# A nanobody against a Streptomyces beta/gamma crystallin domain protein

The target, a killer toxin-like beta/gamma crystallin domain-containing protein from Streptomyces sp. DSM 15324: MNVVAAAAVGIALATATQASAINYVDPSQCLSRDDLLMITHHGGGSPSNISCLANAGSLSGITIQQVNQVRTGNNVVQIWWSDGTSQIHQRWSTYNYNNRTITGITIR

The starting nanobody: EVQLVESGGGLVQPGGSLRLSCAASGVTFSPYVMGWFRQAPGKGREFVATHKTVGTSYRTNYADSVKGRFTISRDNAGNSVYLQMNSLRAEDTAVYYCLFERPDPSNPYVWYVYWGQGTQVTVSS

The two are predicted to dock like this:
Amino acid sequence: MNVVAAAAVGIALATATQASAINYVDPSQCLSRDDLLMITHHGGGSPSNISCLANAGSLSGITIQQVNQVRTGNNVVQIWWSDGTSQIHQRWSTYNYNNRTITGITIR
Amino acid sequence: EVQLVESGGGLVQPGGSLRLSCAASGVTFSPYVMGWFRQAPGKGREFVATHKTVGTSYRTNYADSVKGRFTISRDNAGNSVYLQMNSLRAEDTAVYYCLFERPDPSNPYVWYVYWGQGTQVTVSS
Repeated sequence: MNVVAAAAVGIALATATQASAINYVDPSQCLSRDDLLMITHHGGGSPSNISCLANAGSLSGITIQQVNQVRTGNNVVQIWWSDGTSQIHQRWSTYNYNNRTITGITIR
Repeated sequence: EVQLVESGGGLVQPGGSLRLSCAASGVTFSPYVMGWFRQAPGKGREFVATHKTVGTSYRTNYADSVKGRFTISRDNAGNSVYLQMNSLRAEDTAVYYCLFERPDPSNPYVWYVYWGQGTQVTVSS
């Protein structure tokens, strides 16, 4: 019964030839600019865990654990959580969370 | 465990120069990002410069406030990054922090960011 997800996730990843969806950029871009999507995991300290993303597009079938903060910058961002729910995050806003797990991200 | 130790800070008059060094230990070296941020009293950390290695070349970025005065360089053999600071001004006064970033190899959307403990730079008559 190992239906997973592996195939579905693989298929989603196989469409990577579509317009360069969400571009990953290194954390120093989010640390030096305030207009990019910054997702902070396991809060502050050293090391910090950061996902820094730019440009419109969607990611599905991902797992980003222990999310503490989403800072949207100049982006409207829909985030899907591991509990099956989603939320839209408005531009120029910071949202704090208590160790939630992201399974999908759309930057509109 | 990655550890970063900054050195080279001190007191200097306006127009002077300092060279900061940051030695990294406990790191498996790779072509990732090293850099410098600074924090003045009562302010957040602000970007100064980064040095990225990409294949056999590199890319540097600087904050507008330091372009033309500061130069970042790296010695990969010693796992060190340097910041040459020329034409220093009072507004450059801050604690300067070394930065090291690498991606999680199994989850490319997650990066680890490591900070040093800081070195004080004071530009004053």

The site comprised a short target helix carrying Pro27, Ser28, Leu31 and Ser32, strands carrying His41 and Ser48 to Ser51, and loops around Tyr24, Asp26, Pro47 and Thr63. The nanobody's CDR3 paired backbone to backbone with the Ser48 to Ser51 strand, while its CDR1, CDR2 and framework met Asp26 and the helix. Numbering is sequential along each chain, following no antibody scheme.

All structures, and every judgment that binding rose, fell or held, came from computation rather than measurement. Each variant was built on the best design so far, the reference, and compared with it.

## CDR3 along the target strand

The first variant combined V110P and Y112F, where Val110 had rested on the target's His41 and Tyr112 on its Asn49. The predicted effect on binding was a large reduction, and the nanobody could no longer be placed reliably. Proline lacks an amide hydrogen and constrains the backbone, which may have disturbed the strand pairing, though Phe112 could have contributed.

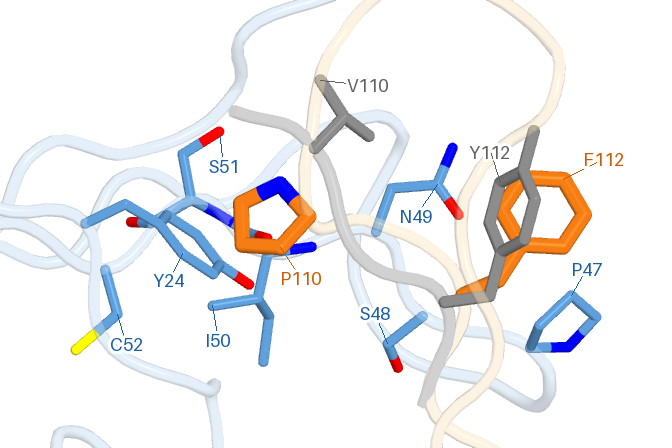
V110P and Y112F laid onto the earlier pose beside target residues Pro47 to Cys52, with old side chains gray, new ones orange and the target blue. Each close-up shows one of several predicted models, with close polar atoms joined by dashes; the text goes by what most predictions agree on, which may be fewer bonds.

V110I changed the valine on the target's His41 by itself. Upon this substitution, the complex was predicted to form more readily, and the variant became the reference. Ile110 still lay on His41, and its extra carbon probably filled the space better. The gain came despite the loss of a hydrogen bond from nanobody Asn107 to the target's Thr63 backbone.

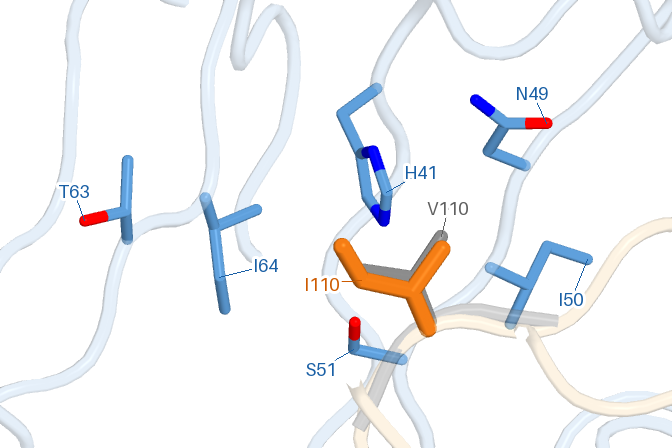
V110I beside the target's His41, Asn49 and Ile64.

Y109V and Y112N came next. Tyr109 had touched the target's Tyr24, Ile62 and Ile64 and hydrogen-bonded to Ser51 and Thr63, while Tyr112 lay against its Ser46 and Asn49. This binder was expected to be tighter, and both substitutions were carried forward. Val109 kept the Tyr24 contact and the backbone bond to Ser51, Asn112 hydrogen-bonded to Asn49, and Ile110 now reached Asn49 too. Smaller side chains may have let the loop sit closer, but neither can be credited alone.

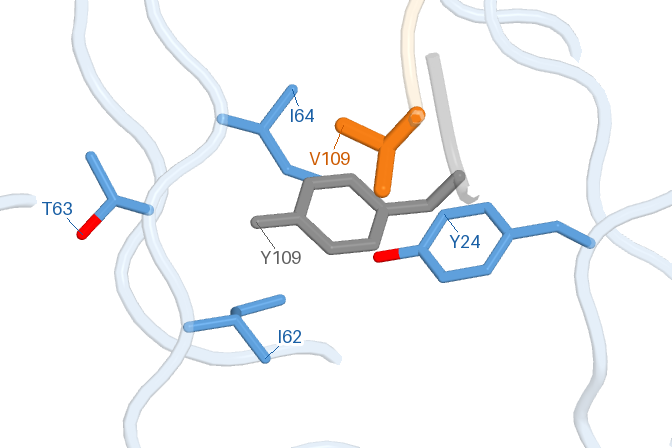
Y109V beside the target's Tyr24, Ile62, Thr63 and Ile64.

Y114F removed the hydroxyl from a tyrosine lying on the target's Pro47. It did essentially nothing to predicted binding, and Tyr114 stayed. Phenylalanine made the same contact, suggesting that the ring mattered more than the hydroxyl.

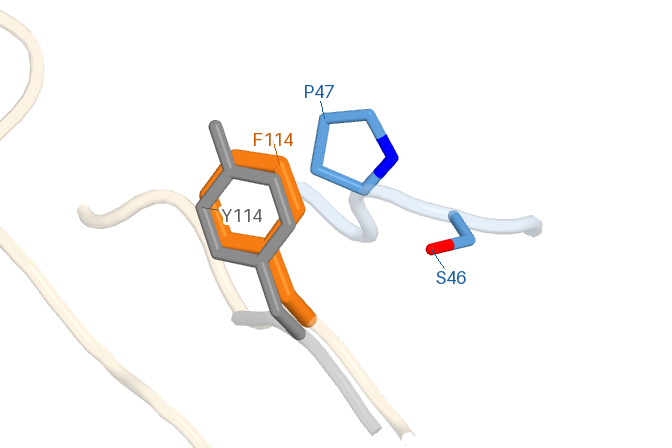
Y114F beside the target's Ser46 and Pro47.

Y58S altered a CDR2 residue with no consistent target contact, and its partner I110A shortened the side chain on the target's His41 and Asn49. The complex was predicted to form far less readily, with no dependable binding geometry. Lost packing at 110 is the simpler explanation, although Tyr58 may have supported the nanobody's own structure.

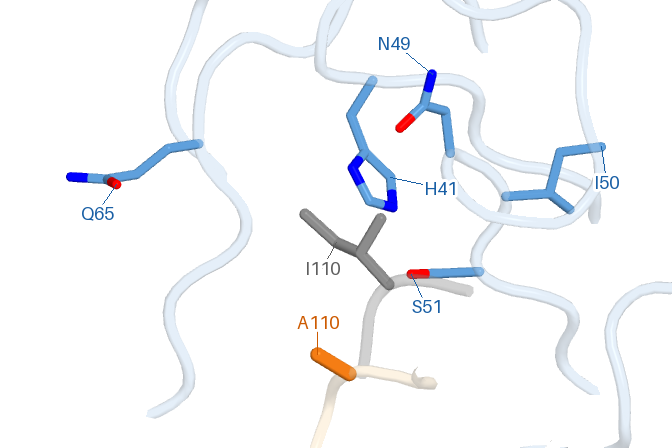
I110A beside the target's His41, Asn49 and Ile50.

W111M replaced a tryptophan that covered the target's Asp26 and Pro27 and shared backbone hydrogen bonding with its Ile50. The binder was expected to be much looser, and its position became uncertain. A flexible methionine presumably could not replace the broad indole face against the proline.

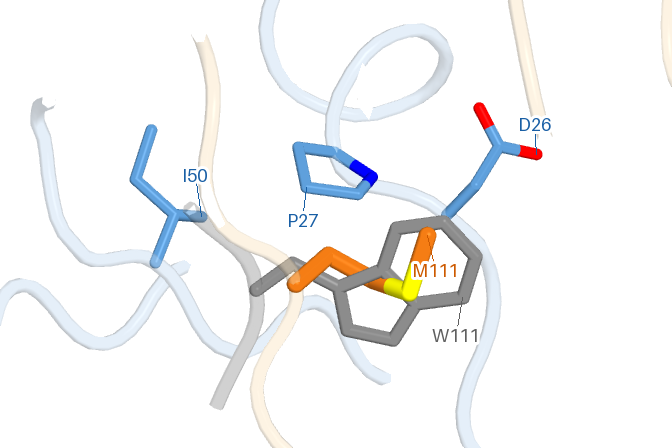
W111M laid onto the earlier pose beside the target's Asp26, Pro27 and Ile50.

## CDR1 and the CDR3 positions around the site

Y32P in CDR1 and D104S in CDR3 changed residues that made no lasting contact with the target. Together they improved predicted binding, giving a new reference. Neither new residue engaged the target consistently, so contacts do not explain the gain. Proline may have stiffened CDR1, or removing a negative charge may have helped.

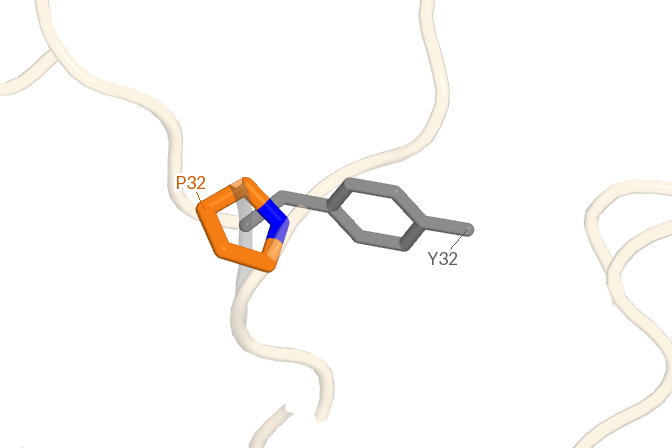
Y32P, with no target residue near enough to be drawn.

V33W was paired with N112L. Val33 had sat against the target's Asp26, and Asn112 had touched its Pro47 and hydrogen-bonded to its Asn49. The complex was predicted to form much less readily, and no clear arrangement emerged. Tryptophan may have crowded Asp26, and leucine could not supply the hydrogen bond.

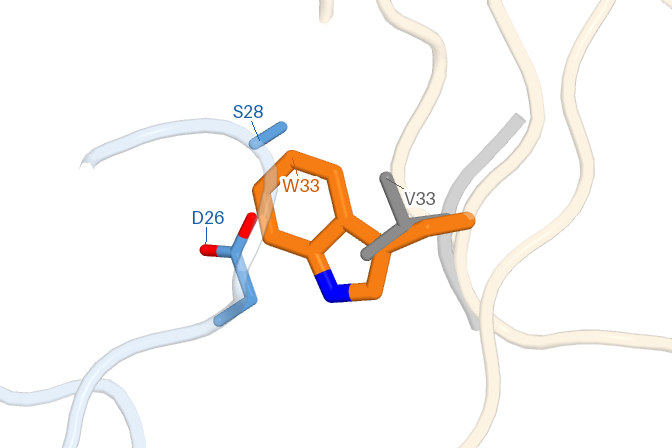
V33W laid onto the earlier pose beside the target's Asp26 and Ser28.

V33I and Y114S altered the contacts with the target's Asp26 and Pro47, respectively. The modelled binder was far looser and could not be placed with confidence. Losing the ring over Pro47 might account for this, leaving the effect of Ile33 unresolved.

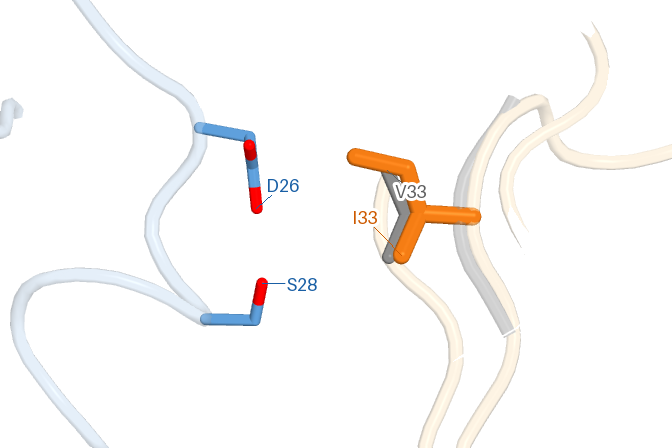
V33I laid onto the earlier pose beside the target's Asp26 and Ser28.

V33A trimmed the valine on the target's Asp26, while I110L reshaped a side chain now touching its His41, Asn49 and Ile64. Predicted binding fell sharply, leaving no well-defined complex. Alanine may have opened a gap, or leucine, which branches farther from the backbone than isoleucine, may have fitted poorly.

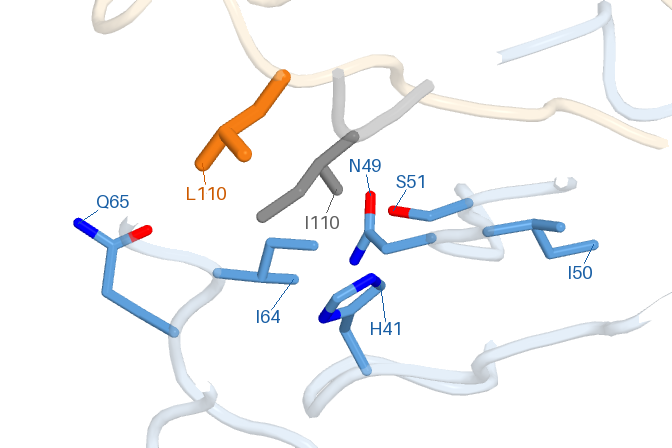
I110L laid onto the earlier pose beside the target's His41, Asn49 and Ile64.

Y114G alone removed the side chain over the target's Pro47. The complex was predicted to form far less readily, without a trustworthy orientation. Taken with the phenylalanine and serine variants, this suggested that an aromatic ring on the proline helped hold this end of CDR3, although glycine could also have loosened the backbone.

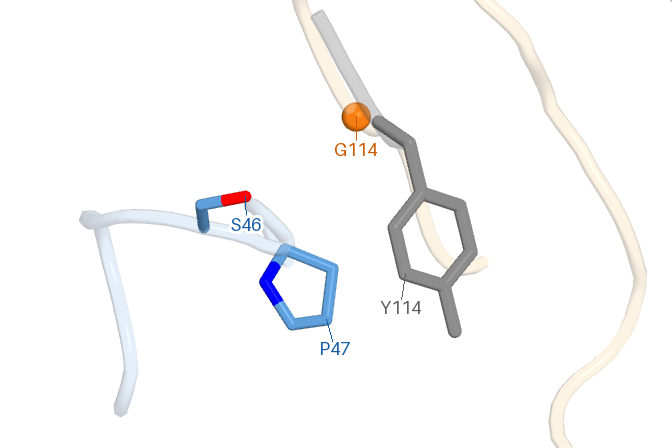
Y114G laid onto the earlier pose beside the target's Ser46 and Pro47.

## CDR3 against the target's Tyr24 and helix

V109Y and I110V restored the starting residues at both positions. Val109 had touched the target's Tyr24 and bonded through its backbone to Ser51, and Ile110 had spanned the target's His41, Asn49 and Ile64. The binder was expected to be much looser. It still docked, and Tyr109 kept the valine's contacts, but Val110 fell short of Ile64. That fitted the earlier gain from V110I, though the tyrosine's bulk may also have cost something.

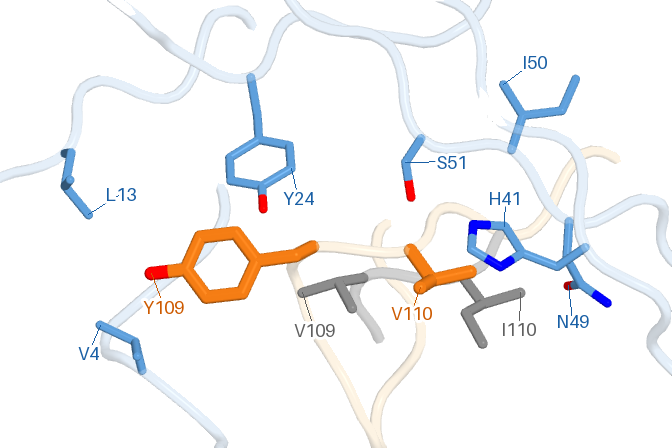
V109Y and I110V beside the target's Tyr24, His41, Asn49 and Ser51.

V109T and W111Y changed the valine on the target's Tyr24 and the tryptophan over its Asp26 and Pro27. They greatly reduced predicted binding, and the docking became unreliable. A smaller ring may have covered the proline inadequately, while threonine added polarity beside Tyr24.

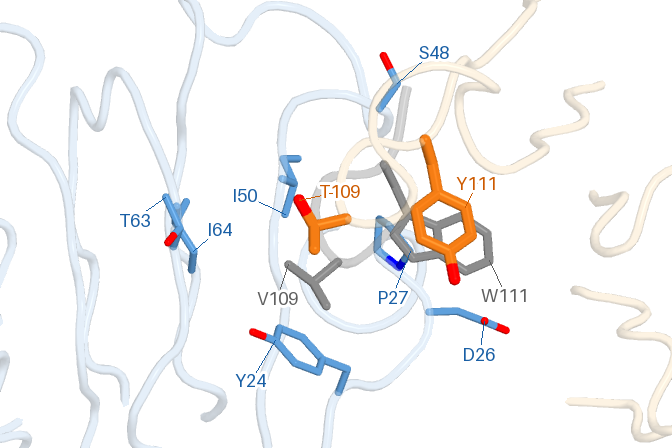
V109T and W111Y beside the target's Tyr24, Asp26 and Pro27.

E101W replaced a glutamate that lay on the target's Pro27 and Ser28 and hydrogen-bonded to the Ser28 backbone, while sitting close to the like charge of its Asp26. The complex was predicted to form much less readily, with no settled placement. Any relief of repulsion was probably outweighed by forcing an indole against the start of the helix.

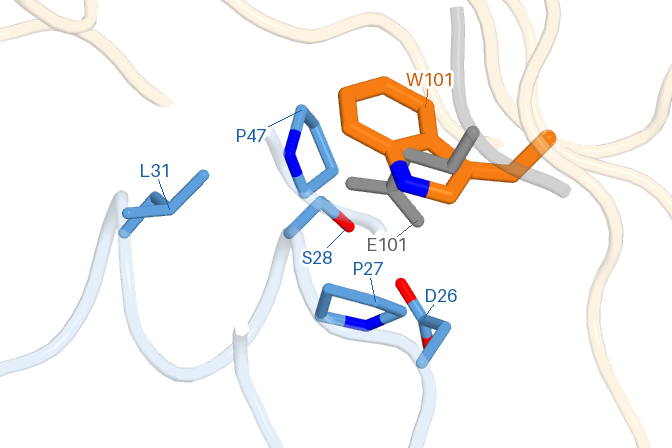
E101W beside the target's Asp26, Pro27, Ser28 and Leu31.

E101T put a smaller residue at that same helix contact, and N112A removed the amide bonded to the target's Asn49. The modelled binder was about on par with the reference, which was retained. Thr101 only grazed the target's Pro27, and Ala112 still touched its Pro47. Neither side-chain hydrogen bond seemed essential, although relief of repulsion from Asp26 may have offset their loss.

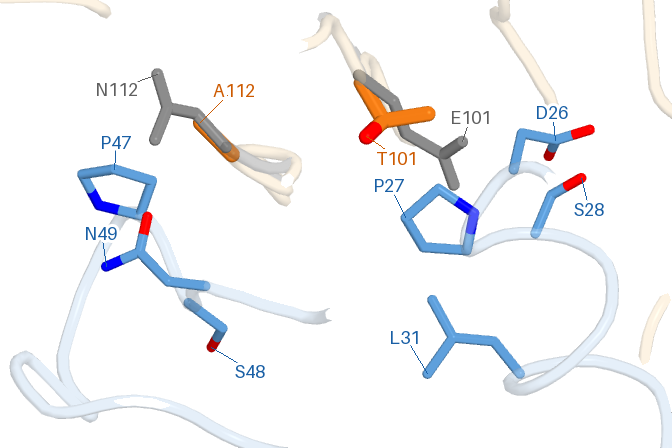
E101T and N112A beside the target's Asp26, Pro27, Pro47 and Asn49.

V109T was then tested alone at the contact with the target's Tyr24. Its predicted effect on binding was a large reduction. Thr109 kept that contact and the backbone bond to the target's Ser51, but nanobody Asn107 lost its bond to the Thr63 backbone, present again in this reference. V110I had tolerated that same loss, so a hydroxyl in place of a packed methyl seems the likelier cause. Threonine might therefore explain the V109T and W111Y result by itself.

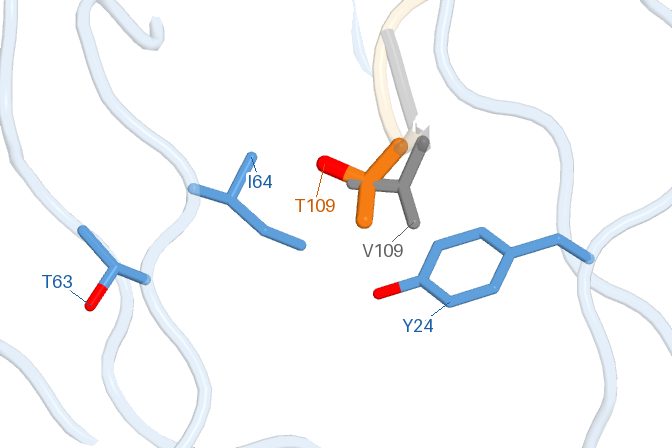
V109T beside the target's Tyr24, Thr63 and Ile64.

V113T made the same exchange at a valine that touched the target's Pro27 and paired with its Ser48 backbone. The complex was predicted to form far less readily and lacked a convincing geometry. Since the two residues are nearly the same shape, the likely cost was burying a hydroxyl against nonpolar surface.

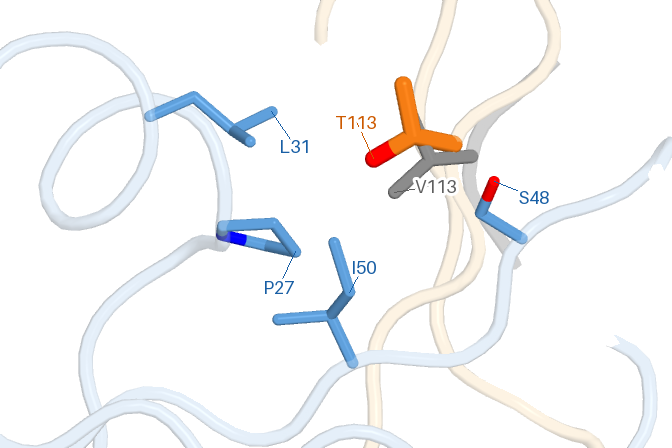
V113T laid onto the earlier pose beside the target's Pro27, Leu31, Ser48 and Ile50.

## The contacts with the target's Asp26, Ile64 and Thr63

V33D and I110F replaced the valine on the target's Asp26 and the isoleucine among its His41, Asn49 and Ile64. The binder was expected to be far looser, and no reliable complex was obtained. Aspartate would put like charges together, and phenylalanine may have been too bulky, so either could have been responsible.

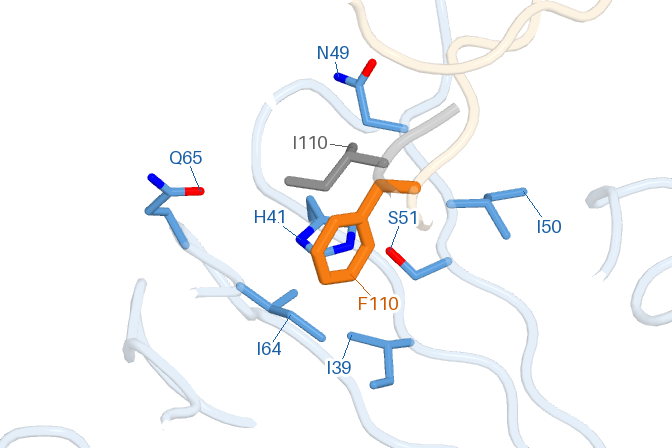
I110F laid onto the earlier pose beside the target's His41, Asn49 and Ile64.

N107G removed a side chain from a residue hydrogen-bonded to the target's Thr63 backbone and Gln65, while V109K replaced the valine on its Tyr24. Predicted binding dropped steeply, and the nanobody's placement was uncertain. A charged residue at 109 was plausibly unwelcome, as threonine had been, but lost bonds and added flexibility at 107 may have shared the blame.

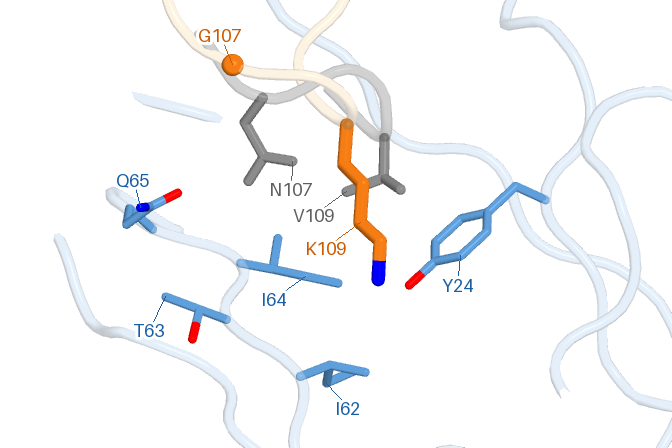
N107G and V109K laid onto the earlier pose beside the target's Tyr24, Thr63 and Gln65.

## The whole interface

The best design carried Y32P, D104S, Y109V, V110I and Y112N. It was predicted to bind far better than the starting nanobody, with a confidently modelled interface.

Its sequence: EVQLVESGGGLVQPGGSLRLSCAASGVTFSPPVMGWFRQAPGKGREFVATHKTVGTSYRTNYADSVKGRFTISRDNAGNSVYLQMNSLRAEDTAVYYCLFERPSPSNPVIWNVYWGQGTQVTVSS

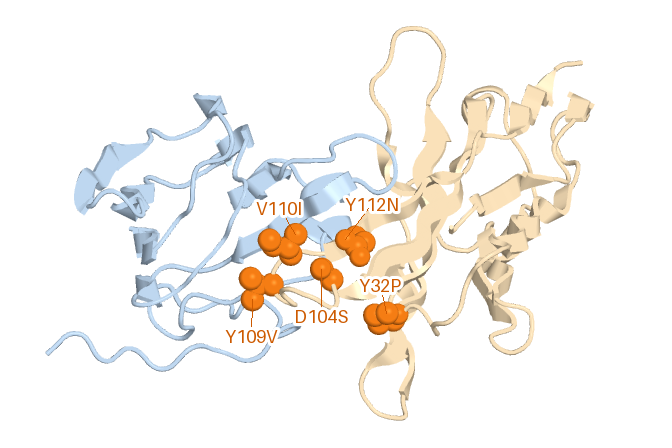
The final complex, with the target pale blue, the nanobody pale orange and side chains that differ from the start as orange spheres.

The predictions favored a CDR3 whose backbone pairs with the target's Ser48, Ile50 and Ser51, flanked by closely fitted nonpolar side chains. These were valine at 109 on the target's Tyr24, isoleucine at 110 among its His41, Asn49 and Ile64, tryptophan at 111 and valine at 113 on its Pro27, and tyrosine or phenylalanine at 114 on its Pro47. Nanobody positions 101 and 112 accepted smaller residues together, and Pro32 with Ser104 helped without steady contact.

Around this core, nanobody Lys52 formed a salt bridge with the target's Asp26, Asn107 bonded to its Thr63 and Gln65, and framework Phe37, Phe47 and Trp115 covered its Leu31 and Ser32, though none was tested alone. Val33 is best kept, with the caveat that it was only changed in pairs. The clearest things to avoid, by these predictions, were a hydroxyl in place of a methyl at 109 or 113, a bulky ring at 101, and loss of the aromatic side chain at 111 or 114.